The target is an F5/8 type C domain-containing protein from a Sphingobacteriaceae bacterium, possibly just one domain of it: MLLNVPPDRRGLVHENDIRSLQGFRKLLNEAFSNNLAIGATAKASNYRGKSLQFSPKNLIDGDEETYWATDDDVVTGSFELELSEPQTVSYVLLQEYIPLGQRIKSFRVEVWNNNRWETVSEATTIGYKRILQINPVKASKIKIEITDSKACPVIANVEIY

The starting design is an 88-residue minibinder: GSESREEKRMRELYPVAKRLYRIYSSSGSSDPELLEALKRLIEALEKYFEAIENDPDSKKVFDLNPEIFQLLRILFDRKGLDEILESL

Backbone model:
């Protein structure tokens, strides 16, 4: 049964419903409006053939059709994002490039703090899209270390919130 | 702080998500993945509010946050949602 409301005076309740539902899209937009990876620089321990086609810059270009990949025989590796300035980091979003298959079996997330890398999360799979929460921490450098993989890592997108 | 801002967003999302779910499910629309994402979001938000009432710093709240954020991302990315909102 729908909510019991007074009879509609030519859409009064409907108008409030429309305004509330439009607010839903606005709230979603606000939740994802501050991707800290925008404007960051990216570097990696290895990328295939040192080719720009597989460069770590592809991790943060906002294009899911581009990807970072290691050389075929390099099945572990890491990439670092350096933010333009220290920011509080609460979420990391990762996407493998699924057309080449889900490959990653384990990884960890580290932040640069007190002149060392500190592990803030460990996980097993990424897949099409994985979002991790960490205890909020102010940092300017974030590292993802692929510790186990079925084949050379291939990652399409990284976002930071 | 940041948890109170996130909690406020969750409280604003909940009634709207429920209303959208009811409207969409009664409209004869054929986007079952959108309905499933809304259903899972509503259920996760209900668990979130129960957990917050008990202990906002609990492991339960911490574990629910990424689940909710992921469901919000599914909805954020879904173009069919914009079509529904425009049709209303």
């Amino acid at each position: 049964m729908l909510l019991n409301v007074p009879p509609d005076r030519r859409g009064l309740v409907h108008e409030n419903d429309i305004r509330s539902l439009q607010g839903f899209r606005k709230l979603l937009n606000e939740a994802f409006s501050n991707n800290l990876a925008i404007g960051a620089t990216a570097k990696a321990s290895n990328y295939r053939g040192k080719s720009l086609q597989f460069s770590p810059k592809n991790l943060i270009d906002g294009d899911e059709e581009t990807y970072w990949a290691t050389d075929d025989d390099v099945v572990t590796g890491s990439f670092e994002l350096e933010l333009s300035e220290p920011q509080t980091v609460s979420y990391v979003l990762l996407q493998e490039y699924i057309p080449l298959g889900q490959r990653i079996k384990s990884f960890r997330v580290e932040v640069w703090n007190n002149n060392r890398w500190e592990t803030v999360s460990e996980a097993t799979t990424i897949g099409y899209k994985r979002i991790l929460q960490i205890n909020p921490v102010k940092a300017s450098k974030i590292k993802i270390e692929i510790t186990d993989s079925k084949a050379c890592p291939v990652i399409a997108n990284v976002e930071i919130y | 702080g940041s948890e109170s801002r996130e909690e406020k967003r969750m409280r604003e999302l909940y009634p709207v998500a429920k209303r959208l779910y009811r409207i969409y499910s009664s409209s004869g629309s054929s986007d079952p993945e959108l309905l499933e994402a809304l259903k899972r979001l509503i259920e996760a938000l209900e668990k979130y509010f129960e957990a917050i009432e008990n202990d906002p710093d609990s492991k339960k709240v911490f574990d629910l946050n990424p689940e909710i954020f992921q469901l919000l991302r599914i909805l954020f990315d879904r173009k069919g949602l914009d079509e529904i909102l425009e049709s209303l």

The site centers on a helical stretch of the target that exposes hydrophobic Leu21, Phe24, Leu27, Leu28 and Phe32. Neighboring strands contribute Tyr91, Ile131, Gln133, Glu159 and Tyr161. The binder meets this surface mainly with its first and third helices. All structures and effects on binding described here come from computation, not experiment. Each mutant is made from the running best and compared with it.

Is the L72M mutant expected to bind the target worse?

Prediction: No, better. On the binder's third helix, Met72 lies against the target's Leu28 and Phe32, just as leucine does. Its longer, more flexible side chain may fit that hydrophobic surface more closely. Next door, binder Arg73 gains a hydrogen bond to the target's Tyr161. L72M is carried forward.

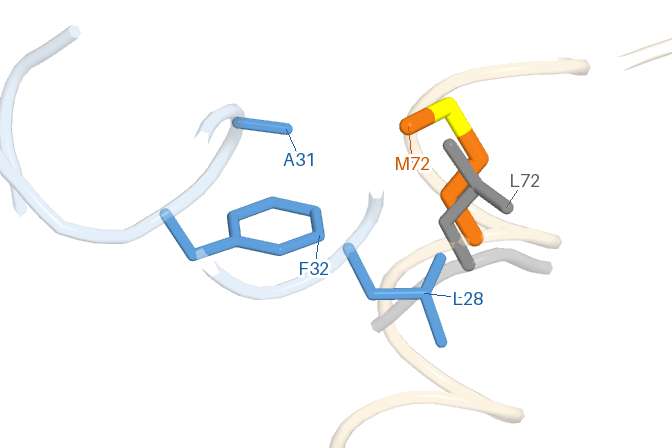
L72M beside Leu28, Ala31 and Phe32, with the old side chain in gray, the new one in orange and target residues in blue. Each close-up shows one of several predicted models, with close polar atoms joined by dashes; the text follows the consensus of the predictions, so the two can differ.

Is predicted binding gained or reduced with N65G?

Prediction: Reduced. In the running best, Asn65 on the third helix rests against the target's Gln133 and hydrogen-bonds to it. Glycine has no side chain to make that bond and only grazes Gln133 and Tyr91. Nearby hydrogen bonds from binder Gln70 and Arg73 also disappear, suggesting that the asparagine helps seat this helix. Asn65 stays.

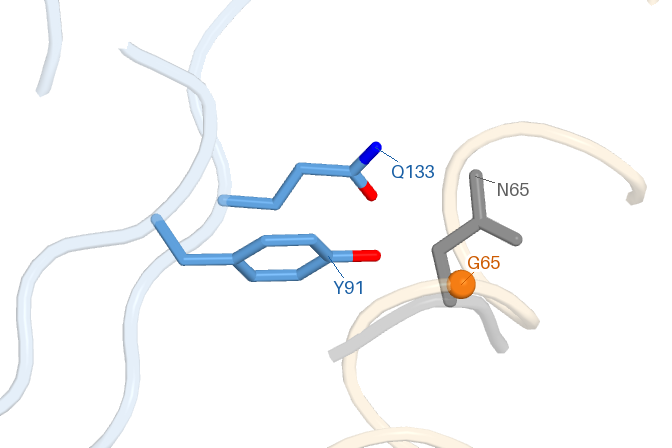
N65G near the target's Tyr91 and Gln133.

Is the interaction with the target likely to be reinforced by F76Y?

Prediction: No, likely left as is. Either ring on the third helix covers the target's Leu28, Asn29 and Phe32. A backbone hydrogen bond to target Arg25 goes, while binder Glu6 gains a bond to target Gln133. The shared ring seems to matter more than the added hydroxyl. Phe76 stays.

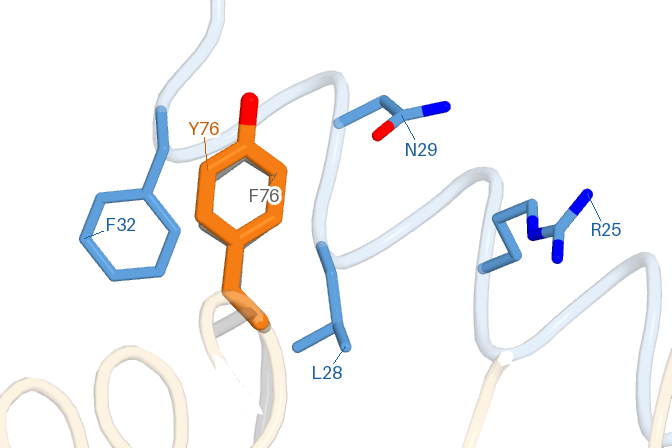
F76Y among the target's Arg25, Leu28, Asn29 and Phe32.

Is the L13M mutant expected to bind the target worse?

Prediction: No, about equally. Leucine and methionine at this first-helix position both contact the target's Phe24 and Leu27. The patch appears to accept either similarly sized hydrophobic side chain, so a swap that helps at position 72 need not help elsewhere. Leu13 stays.

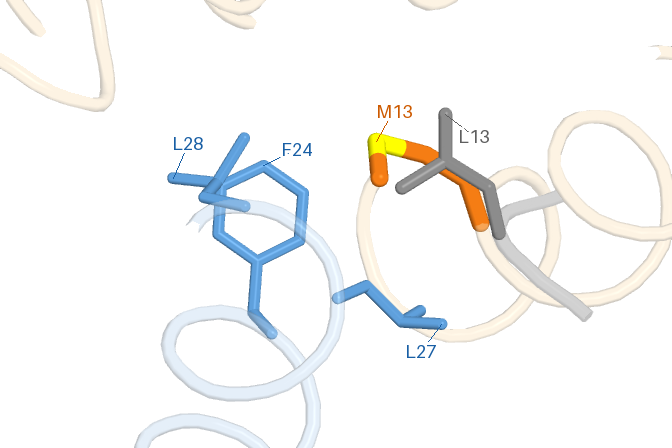
L13M beside the target's Phe24, Leu27 and Leu28.

Is predicted binding gained or reduced with E12H and M72A together?

Prediction: Greatly reduced. On the first helix, His12 keeps glutamate's contact with the target's Leu27 and removes a negative charge near its Glu30, which seems harmless. Ala72 still touches target Phe32 but cannot reach Leu28, and binder Leu13 loses target Leu27. A gap in the hydrophobic packing is the likelier cause, though neither substitution is tested alone. Both are dropped.

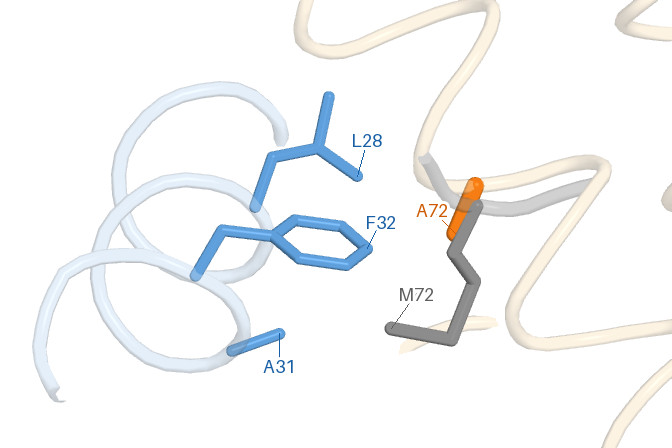
M72A near the target's Leu28, Ala31 and Phe32.

Is the interaction likely to be reinforced by R19D with F62L?

Prediction: No, likely left as is. On the first helix, Asp19 keeps the hydrogen bond to the target's Ser20 but gives up arginine's salt bridge to its Asp17. Binder Arg22 takes over that pairing, perhaps compensating. On the third helix, Phe62 lies against target Gln133 and Ile134, whereas leucine only brushes Gln133, so the ring appears dispensable. Neither substitution is kept.

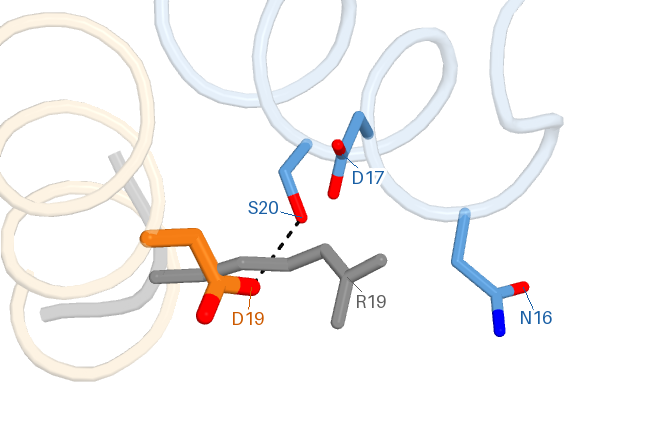
R19D near the target's Asn16, Asp17 and Ser20.

Is the mutant with A17F and L20R expected to bind the target worse?

Prediction: Yes, far worse. No reliable bound arrangement emerges, so the new contacts are unknown. In the running best's first helix, Ala17 just reaches the target's Phe24, and Leu20 sits against its Leu21 and Phe24. A bulky ring could crowd this spot, and arginine would bring charge onto a hydrophobic surface. Either or both may be responsible, and both are discarded.

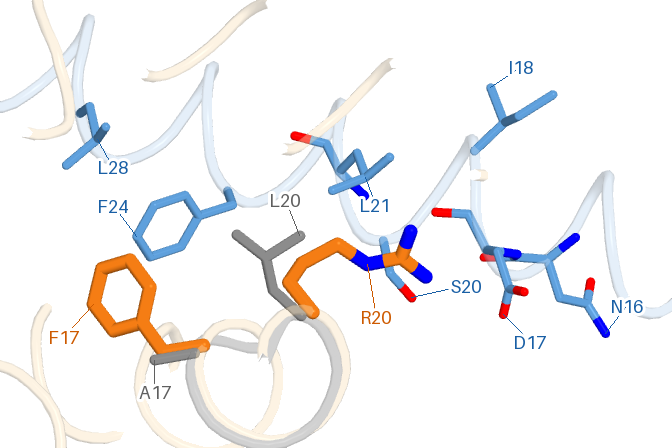
L20R and A17F laid onto the earlier design's pose, near the target's Asp17, Ser20, Leu21 and Phe24.

Is predicted binding gained or reduced with N65L?

Prediction: Greatly reduced. Leucine is close to asparagine in size, but it cannot hydrogen-bond to the target's Gln133 and hardly meets it. The binder shifts, and its Glu6 loses a hydrogen bond to target Tyr91. Together with the glycine result, this suggests that position 65 needs a polar group rather than mere bulk. Asn65 stays.

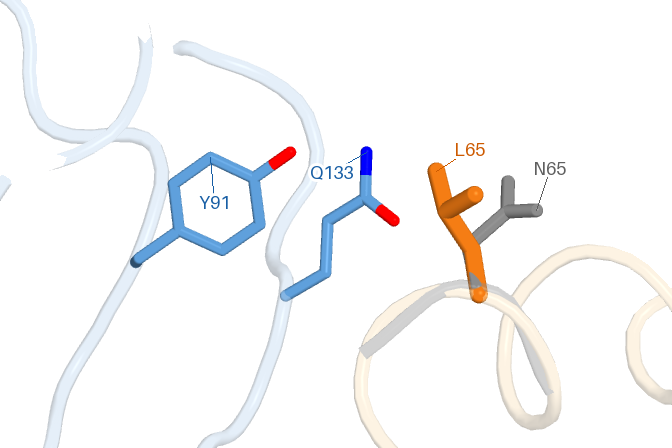
N65L near the target's Tyr91 and Gln133, with the old binder laid onto the new pose.

Is the interaction likely to be reinforced by R9V with R78L?

Prediction: No, likely much undermined. The binder's Arg9, on the first helix, only skims the target's Ala31, and its Arg78, in a loop, only skims target Arg25. Neither replacement holds a lasting contact, and such small local losses do not explain the result. Elsewhere, binder Glu6, Arg19 and Asn65 lose their polar links to target Tyr91, Asp17 and Gln133, hinting at an indirect effect. Both arginines stay.

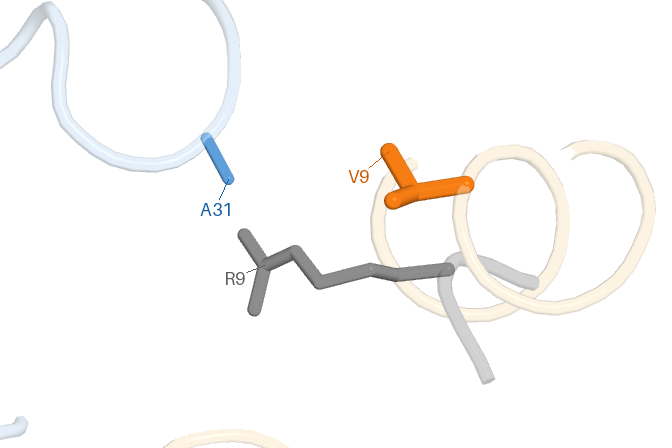
R9V near the target's Ala31.

Is the mutant with I23R and L75M expected to bind the target worse?

Prediction: No, about equally. On the first helix, Arg23 turns isoleucine's simple contact with the target's Asp17 into a salt bridge, but binder Arg19 loses its own bridge to that residue. On the third helix, Met75 keeps target Phe24 and adds Leu28, while binder Leu38 loses Phe24. The gains and losses may cancel. Neither substitution is kept.

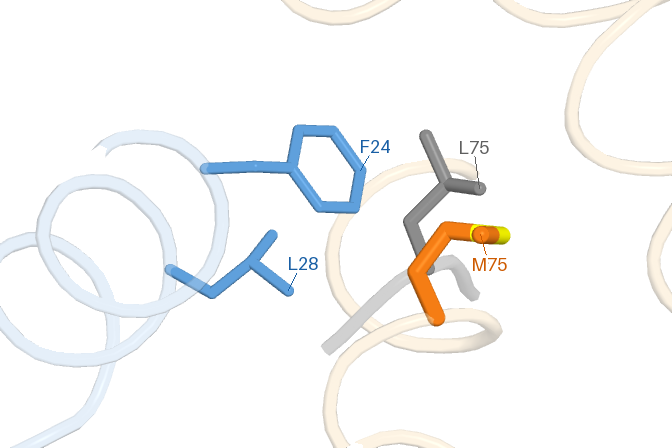
L75M beside the target's Phe24 and Leu28.

Is predicted binding gained or reduced with R73K?

Prediction: Reduced. On the third helix, Arg73 lies along the target's Phe32, Leu93 and Ile131, forms a salt bridge with Glu159 and hydrogen-bonds to Tyr161. Lysine keeps the bridge but loses Ile131 and Tyr161, and binder Gln70 loses its bond to the backbone of target Lys129. Charge alone seems insufficient, and arginine's broad, flat tip probably suits the site better. Arg73 stays.

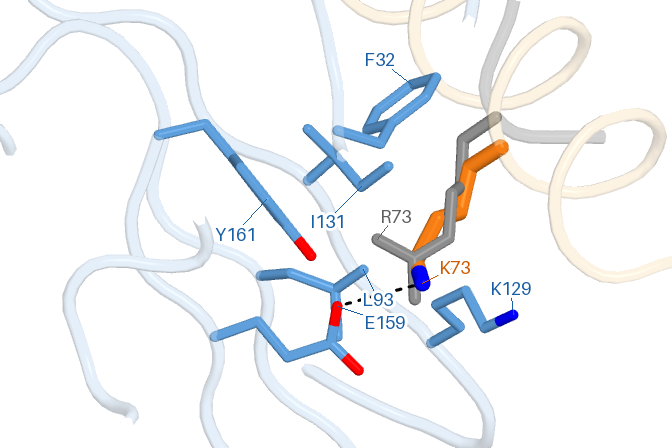
R73K among the target's Phe32, Leu93, Ile131, Glu159 and Tyr161.

Is the interaction likely to be reinforced by R78Y with L81M?

Prediction: No, likely left as is. The binder shifts, and loop residue Tyr78 meets the target's Asn4 and Val5 instead of grazing Arg25. On the fourth helix, Leu81 contacts target Phe24 and Arg25, whereas methionine only brushes Val5. The new contacts may offset those lost, though the shift makes this hard to judge. Neither substitution is kept.

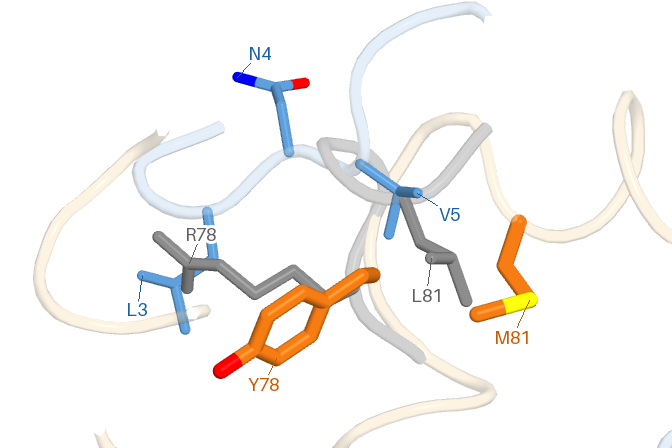
L81M and R78Y near the target's Leu3, Asn4 and Val5, with the old binder laid onto the new pose.

Is the mutant with L41I and F69N expected to bind the target worse?

Prediction: Yes, far worse. The complex cannot be modelled with confidence. In the running best, Leu41 on the second helix touches the target's Phe24, while Phe69 on the third nestles among its Phe32, Tyr91, Ile131 and Tyr161. Putting a small polar amide in that largely aromatic pocket is the more drastic change and the likelier cause, but L41I may contribute. Both are discarded.

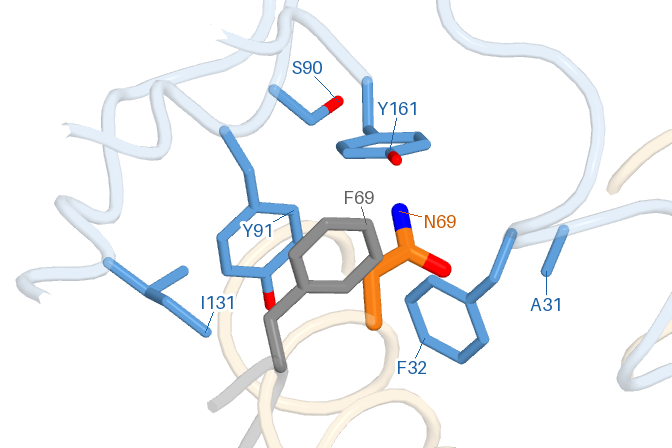
F69N among the target's Phe32, Tyr91, Ile131 and Tyr161.

Is predicted binding gained or reduced with L88F?

Prediction: Neither; it is about unchanged. Leu88, the binder's last residue, touches the target's His14, Ile18 and Leu21, and makes a backbone hydrogen bond to His14. Phenylalanine keeps only Leu21. The lack of a clear cost suggests that this chain end contributes little. Leu88 stays.

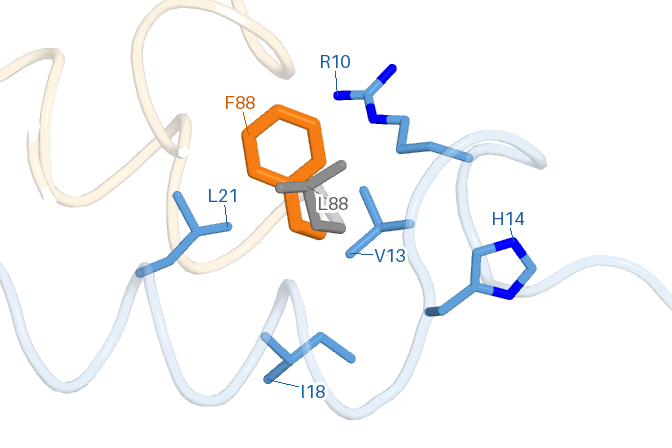
L88F near the target's His14, Ile18 and Leu21.

Is the interaction likely to be reinforced by L20V with F62R?

Prediction: Yes, likely reinforced. The smaller Val20 keeps leucine's contacts with the target's Leu21 and Phe24, and binder Ile23 and Tyr24 now reach Leu21 too, although Leu88 loses it. Valine may let the first helix settle closer. Arg62 only grazes target Gln133, giving up phenylalanine's contacts there and at Ile134. The credit cannot be divided between the substitutions, and both are carried forward.

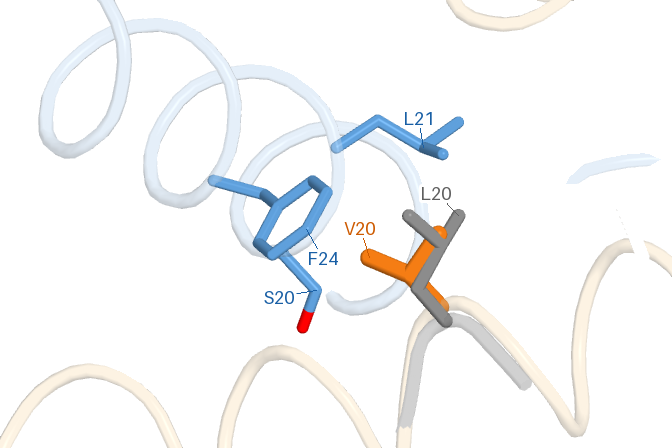
L20V beside the target's Ser20, Leu21 and Phe24.

Is N65G expected to make this new running best bind the target worse?

Prediction: Yes, worse. Glycine again forfeits the hydrogen bond to the target's Gln133. Binder Gln70 also loses its bond to the backbone of target Lys129, and binder Arg5 its bond to target Ser90. The same outcome in a different background strengthens the case for asparagine, which stays.

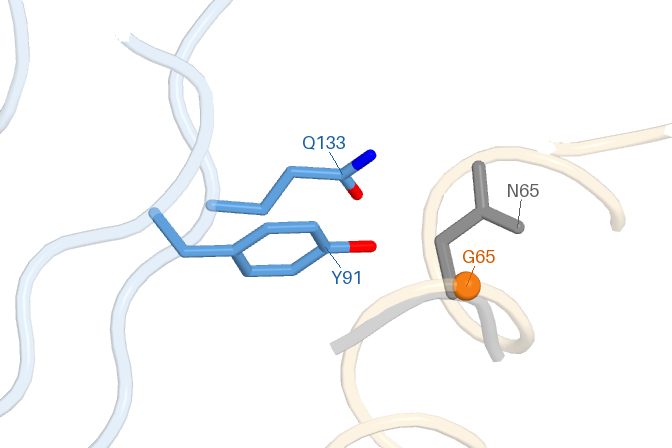
N65G in the updated binder, near the target's Tyr91 and Gln133.

Is predicted binding gained or reduced with E6I and R73K together?

Prediction: Greatly reduced. On the first helix, Ile6 cannot make glutamate's hydrogen bond to the target's Tyr91. Lys73 keeps arginine's hydrophobic contacts and the bridge to target Glu159 but again misses Tyr161. Binder Asn65 also loses its bond to target Gln133. R73K alone costs less in the earlier background, so E6I probably adds to the loss. Neither is kept.

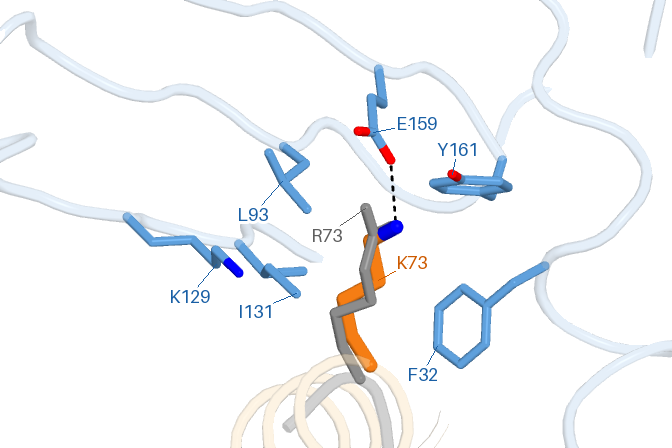
R73K in the updated binder, among the target's Phe32, Leu93, Ile131, Glu159 and Tyr161.

The best design overall carries L20V, F62R and L72M. Its interface is modelled with confidence, and it is predicted to bind far better than the starting design.

Its sequence is: GSESREEKRMRELYPVAKRVYRIYSSSGSSDPELLEALKRLIEALEKYFEAIENDPDSKKVRDLNPEIFQLMRILFDRKGLDEILESL

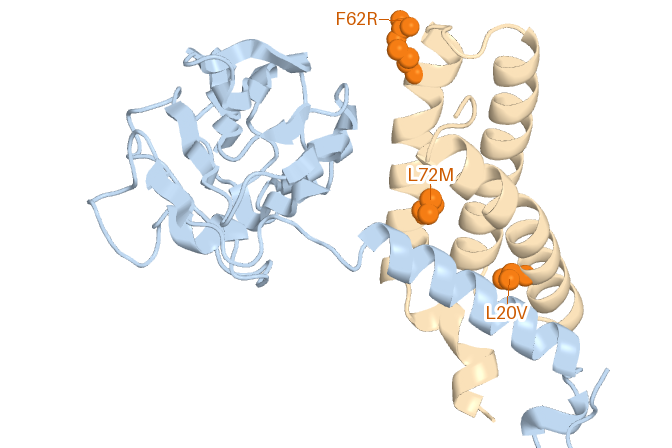
The final complex, with the target in pale blue, the binder in pale orange and the side chains that differ from the start as orange spheres.

For this target, the predictions favor a well-fitted hydrophobic core. On the binder's third helix, that means methionine at 72 against target Leu28 and Phe32, an aromatic ring at 76 and, on less direct evidence, phenylalanine at 69 in the pocket by target Tyr91 and Tyr161. On the first helix, they favor leucine or methionine at 13, and small or modest nonpolar side chains at 17 and 20, facing target Phe24 and Leu21.

Around that core, they favor specific polar partners: binder Asn65 for target Gln133, Arg73 for target Glu159 and Tyr161, and probably Glu6 for target Tyr91. Binder positions 19, 23, 62 and 88 appear more tolerant, and a salt bridge that merely replaces another brings no evident gain.

The clearest substitutions to avoid are glycine or leucine at 65 and lysine at 73. Paired substitutions also caution against shrinking 72 to alanine, making 69 small and polar, adding bulk at 17 or charge at 20, and replacing the binder's Arg9 and Arg78 together with hydrophobic residues.